# Reading a minibinder interface on sigma factor RpoE

The target is the RNA polymerase sigma factor RpoE from Planctomycetia, possibly a single domain of it: MDTTSVSLLRRLQQPHEETAWQRFVDLYAPLVFHWGKRQGLRVEDAADLVQEVMATLVEKLPQFQYDPQRRFRGWLRTITRSKANDLHRRNKALPQTGQEQSLQNVSAAEGDLFEEAEYGRFLIRQAMMLSQTEFPPHYWQASWKQIVEGLSVAQTARDLNISPTAVRVAKYRVLNHLRNELEGLLE

The starting design is a 64-residue minibinder: MTKEEEVEEALYKASIKLLKTGNIKEWKREVREILKNADFGNERVMQGWLKFFTMFVFFKLRNQ

The site is mostly helical. Target residues W21, V25, A29, P30, F33, A47, V50, M54, A55 and V58 form a nonpolar surface, accompanied by the acidic E18, E44, D45, D48 and E52. The binder lays helix 3 along the nonpolar part, while K28 and R32 reach from helix 2 toward the acids.

All structures and outcomes here are computed predictions, and none has been checked at the bench. Each mutant is built from, and compared with, the best design so far, called the current lead.

## 1. F58N

The binder with F58N is a weaker predicted hit than the starting design, which remains the current lead. Binder F58, in helix 3, rests against target E18. Asparagine still touches E18, but it is smaller and polar, so it probably buries less surface.

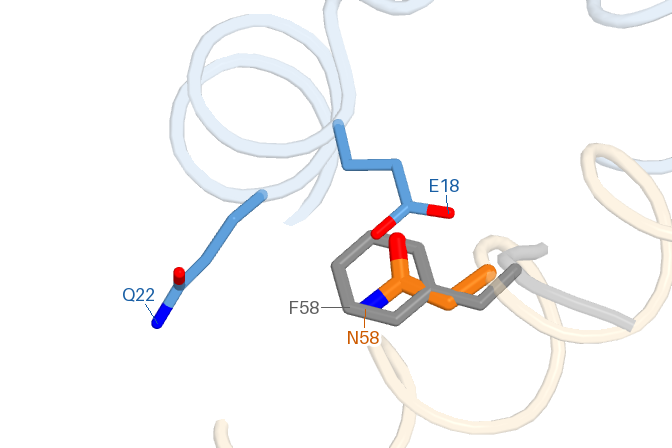
F58N beside target E18 and Q22, with the old side chain gray, the new one orange and target residues blue. Here and below, any dashes link polar atoms that lie close in one sampled model; the text counts only contacts that most of the models share.

## 2. K60L

The predicted outcome of K60L is better engagement of the target. Binder K60, in helix 3, only grazes target A55 and V58, whereas leucine settles against both. A nonpolar side chain plausibly suits this patch better than a charged one, although several contacts elsewhere also change. K60L is carried forward.

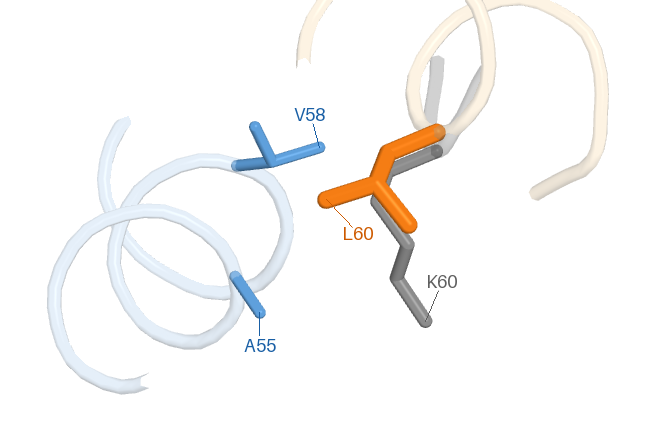
K60L with target A55 and V58.

## 3. F58Y

F58Y is computed to leave binding as it is. The tyrosine ring stays against target E18, and a hydrogen bond replaces the packing with target Q22. Set beside F58N, this suggests that the ring matters more than an added polar group. The current lead keeps F58.

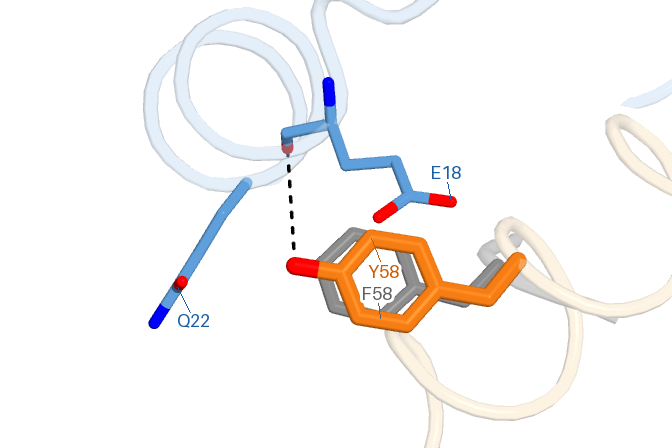
F58Y with target E18 and Q22.

## 4. V57A

When V57A is modeled, the complex is greatly destabilized. Binder V57, in helix 3, sits against target W21 and V25. With alanine, the binder cannot be placed reliably, so there are no new contacts to read. Removing the valine's methyl groups likely leaves a gap in the nonpolar core of the interface. V57 stays.

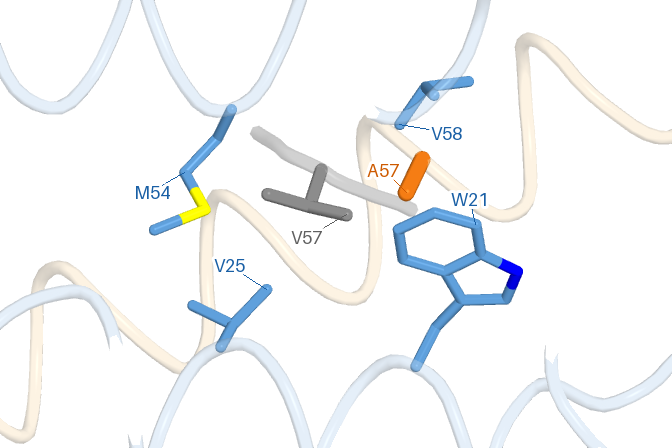
V57A among target W21, V25, M54 and V58.

## 5. K28I

For the K28I mutant, predicted binding deteriorates sharply. Binder K28 touches target Q51 and forms a salt bridge with E52. Isoleucine preserves the Q51 contact but has no charge to pair with the glutamate, which probably explains the loss. The current lead keeps K28.

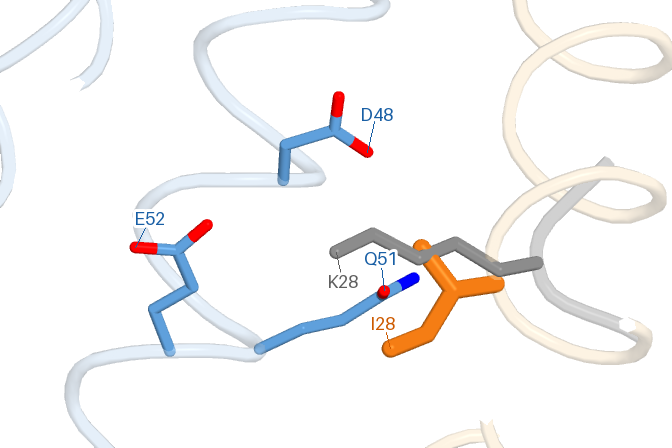
K28I facing target D48, Q51 and E52.

## 6. F53V

The F53V mutant is classed as affinity-enhancing in the prediction. Binder F53, in helix 3, spreads across target V25, A29, V50, Q51 and M54, while valine reaches only V25 and V50. However, binder F56 now meets target A55, and binder V57 meets target M54. The smaller side chain may let the helix seat better, so judge a residue by its neighbors' contacts as well as its own. F53V is carried forward.

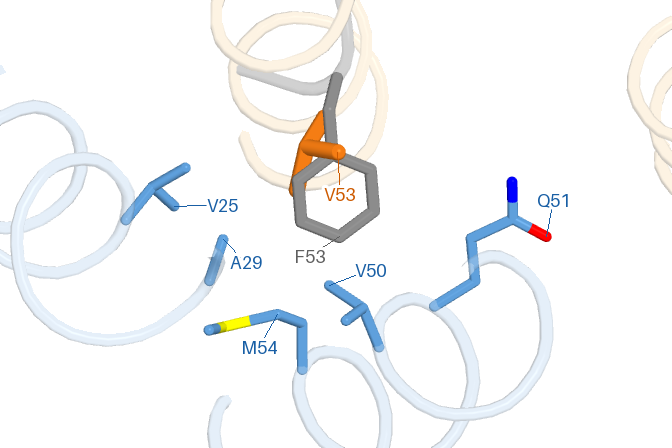
F53V among target V25, A29, V50, Q51 and M54.

## 7. T54V

With T54V, the binder is a predicted hit comparable to the current lead. Valine resembles threonine in shape, with a methyl in place of the hydroxyl. At this helix 3 position it keeps the contact with target Q22 and adds V25, without evident benefit. T54 stays.

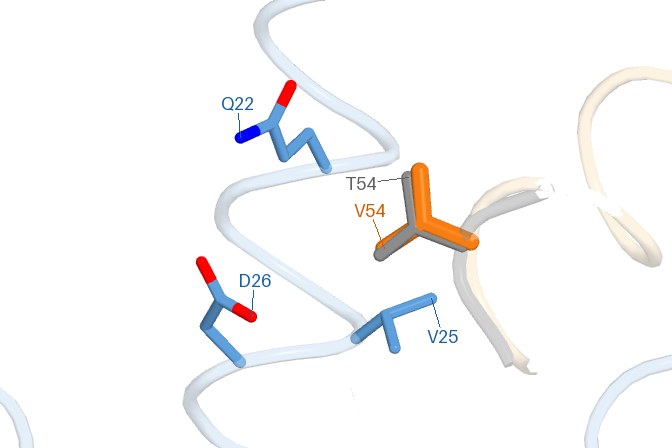
T54V near target Q22, V25 and D26.

## 8. R32G/V53A

The computed result of R32G/V53A is a large loss of engagement. Binder R32 lies against target E44 and forms salt bridges with D45 and D48, while glycine merely brushes E44. Binder A53 gives up the valine's packing against target V25 and V50, and the binder shifts position. Either replacement could be responsible, and neither is kept.

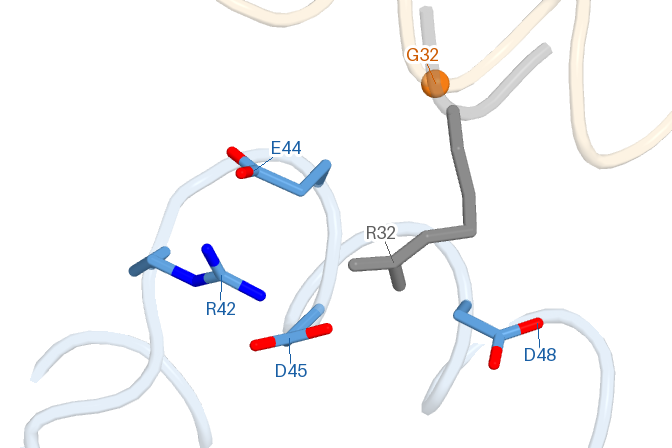
R32G with target R42, E44, D45 and D48.

## 9. W49V

W49V leaves predicted binding about where it was. Binder W49, in helix 3, covers target A29, F33, A47 and V50, of which valine retains only F33. Other contacts rearrange, and new ones, such as binder L50 with target V25, may compensate. The current lead is unchanged.

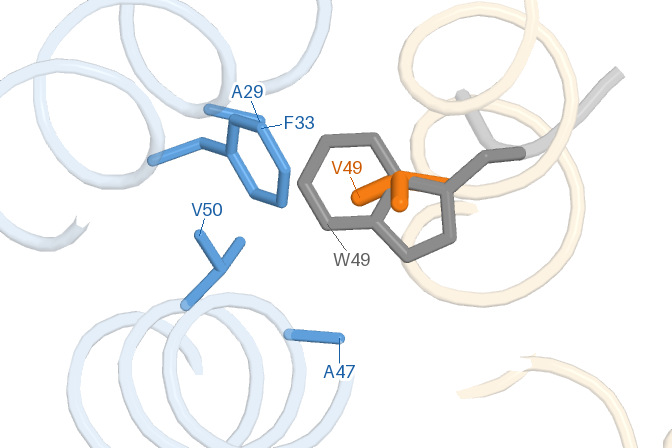
W49V with target A29, F33, A47 and V50.

## 10. F40L/W49K

Modeling F40L/W49K gives a much less stable complex. Binder F40, in the loop before helix 3, touches target F33 and V43, but leucine here finds no lasting partner. Binder K49 retains only target A47 from the tryptophan's contacts. Placing a charge on this nonpolar patch may be costly, though this mutant alone cannot separate the replacements. Both are dropped.

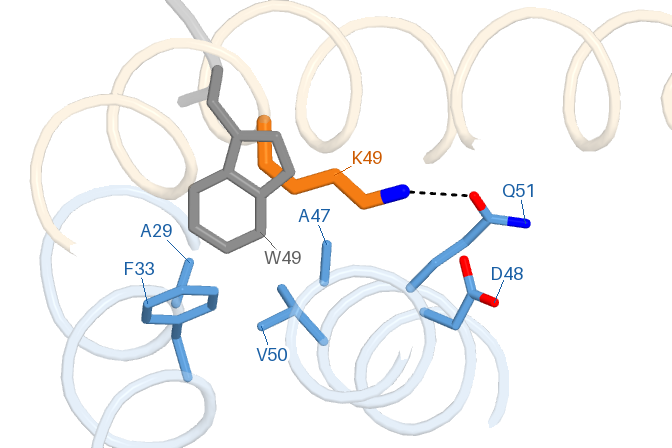
W49K with target A29, F33, A47, D48, V50 and Q51.

## 11. F40V

For F40V, binding is expected to persist unchanged. Valine loses the loop's hold on target F33 and V43, so those contacts appear dispensable. That points toward W49K as the main problem in mutant 10. The current lead keeps F40.

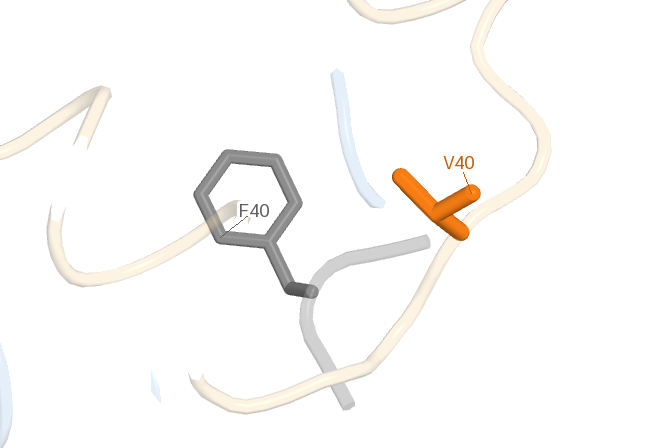
F40V with the old binder laid onto the new pose and no target residue close enough to draw.

## 12. K28R/F58Y

The prediction classes K28R/F58Y as affinity-neutral. Binder R28 preserves the salt bridge to target E52 and also touches D48. Binder Y58 stays against target E18 and hydrogen-bonds to its backbone. Conserving the charge and the ring probably explains the tolerance. Neither replacement is adopted.

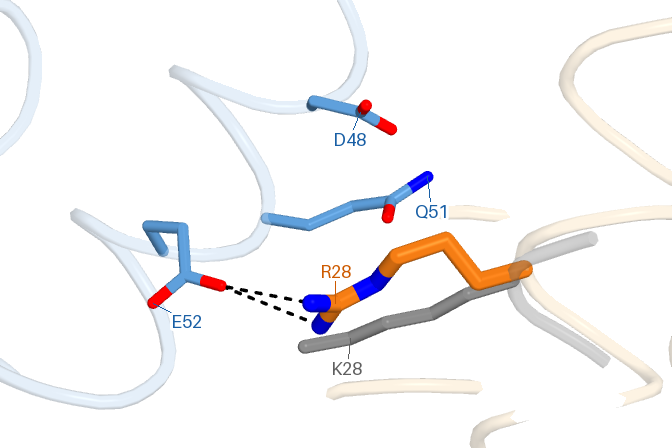
K28R with target D48, Q51 and E52.

## 13. K28R/T54V

The binder carrying K28R/T54V is a predicted hit on a par with the current lead. Binder R28 again pairs with target E52, though it also approaches the positively charged target R90. Binder V54 again adds target V25 to its contact with Q22. Both replacements echo their earlier behavior, and neither is kept.

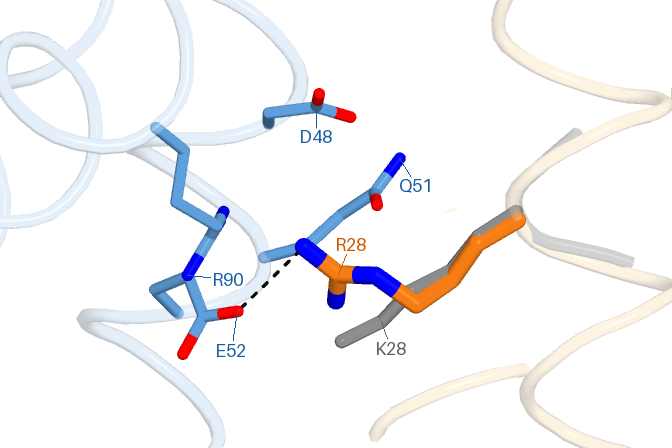
K28R with target D48, Q51, E52 and R90.

## 14. R32K

R32K brings no appreciable change in computed engagement. Lysine keeps the contact with target E44 and the salt bridge to D45, and it remains near the like-charged target R42. It lets go of target D48, but binder K28 takes up that salt bridge, which may offset the loss. R32 stays.

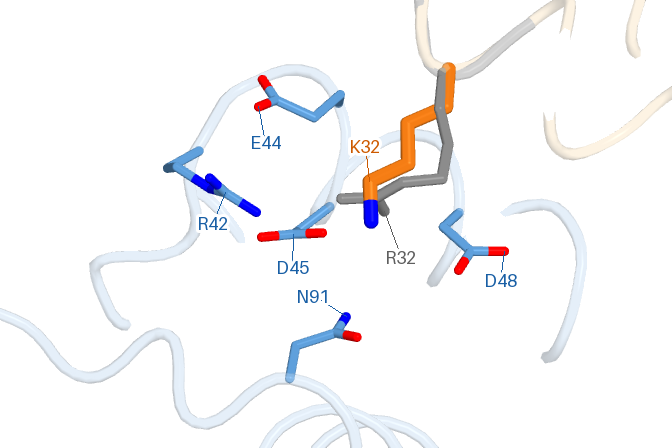
R32K with target R42, E44, D45, D48 and N91.

## 15. F40L/W49Y

F40L/W49Y is predicted to strengthen binding. This time binder L40 maintains the loop's contacts with target F33 and V43. Binder Y49 covers less nonpolar surface than tryptophan, but it rests on target A47 and hydrogen-bonds to that residue's backbone and to target Q51. The gain belongs to the pair, and both replacements are carried forward.

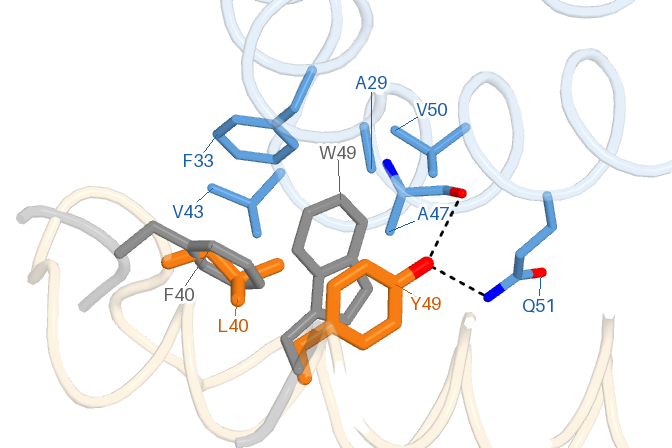
W49Y and F40L with target A29, F33, V43, A47, V50 and Q51.

## 16. R32Q/L35Y

With R32Q/L35Y, the modeled complex is strongly destabilized. Binder Q32 offers a hydrogen bond to target D48 in place of the salt bridges to D45 and D48. Nearby in helix 2, binder L35 hardly reaches the target, whereas tyrosine presses against target E44 and A47. Binder Y49 also loses its hydrogen bond to target Q51. Loss of charge at position 32 would fit mutants 8 and 14, but the bulk of Y35 may contribute. Neither replacement is kept.

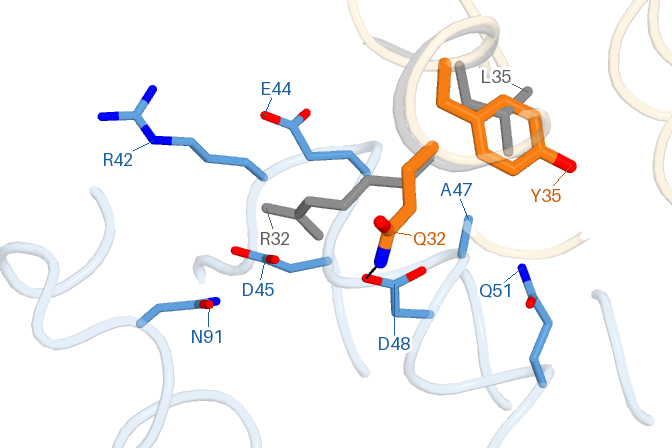
R32Q and L35Y with target residues including E44, D45, A47, D48 and Q51.

## 17. Y49W

For Y49W, predicted binding holds about steady. Restoring tryptophan trades the tyrosine's hydrogen bonds for broader packing across target F33, A47 and V50. Those bonds therefore seem insufficient to explain the gain in mutant 15, and binder L40 may contribute, though its contacts do not show how. The current lead keeps Y49.

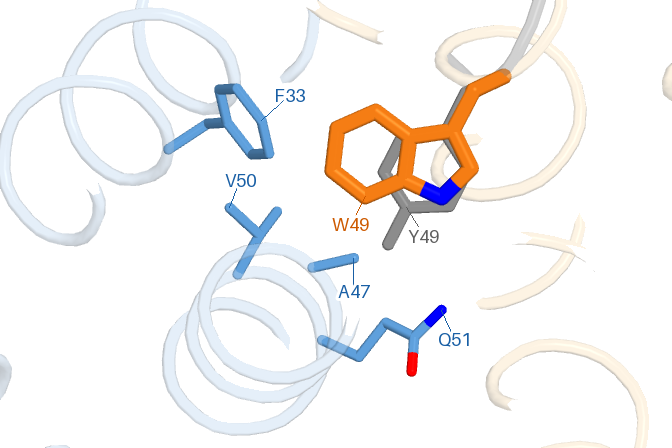
Y49W with target F33, A47, V50 and Q51.

## 18. N37K

N37K is computed to be affinity-neutral. Neither asparagine nor lysine at this helix 2 position makes a persistent contact with the target. Elsewhere, binder E43 gains a hydrogen bond to target H34 and binder L40 leaves target F33 and V43, with no evident net effect. The replacement is not kept.

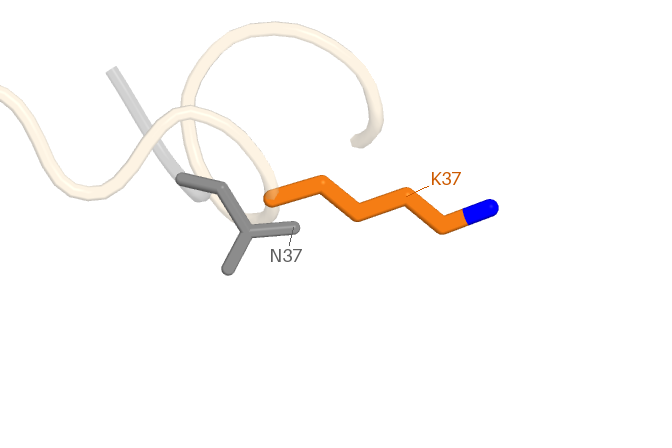
N37K, with no target residue close enough to draw.

## The best design

The best design overall has this sequence: MTKEEEVEEALYKASIKLLKTGNIKEWKREVREILKNADLGNERVMQGYLKFVTMFVFFLLRNQ

It combines F40L/W49Y/F53V/K60L. It is predicted to bind far better than the starting design, and its interface is modeled with confidence.

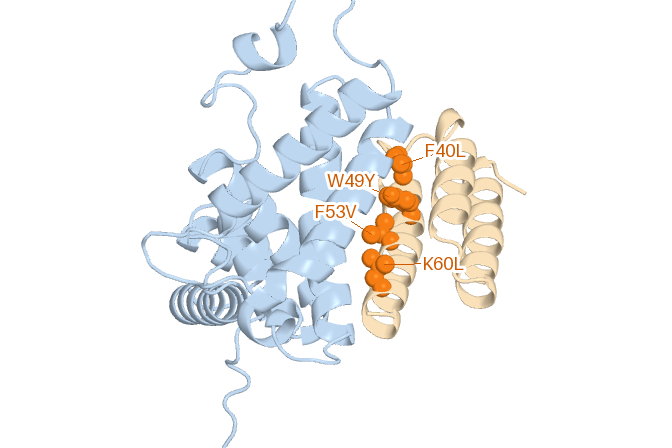
The final complex, with the target pale blue, the binder pale orange and the side chains that differ from the start as orange spheres.

## What this target wants from a binder

The predictions favor a well-fitted nonpolar face on binder helix 3. That means valine at 57 against target W21, V25 and M54, valine over phenylalanine at 53, and leucine over lysine at 60 against target A55 and V58. Binder position 58 does better with an aromatic ring than with asparagine.

On helix 2, they favor positive charge at binder position 28, facing target E52, and at position 32, facing target D45 and D48. Lysine or arginine serves at either. Binder L40 works well with tyrosine or tryptophan at 49, while positions 37 and 54 tolerate the replacements tried.

The predictions argue against shrinking binder V57 to alanine or removing the charge at 28. Neutralizing position 32 and placing lysine at 49 also look harmful, and A53 and Y35 remain suspect, although all of these appear only in paired replacements.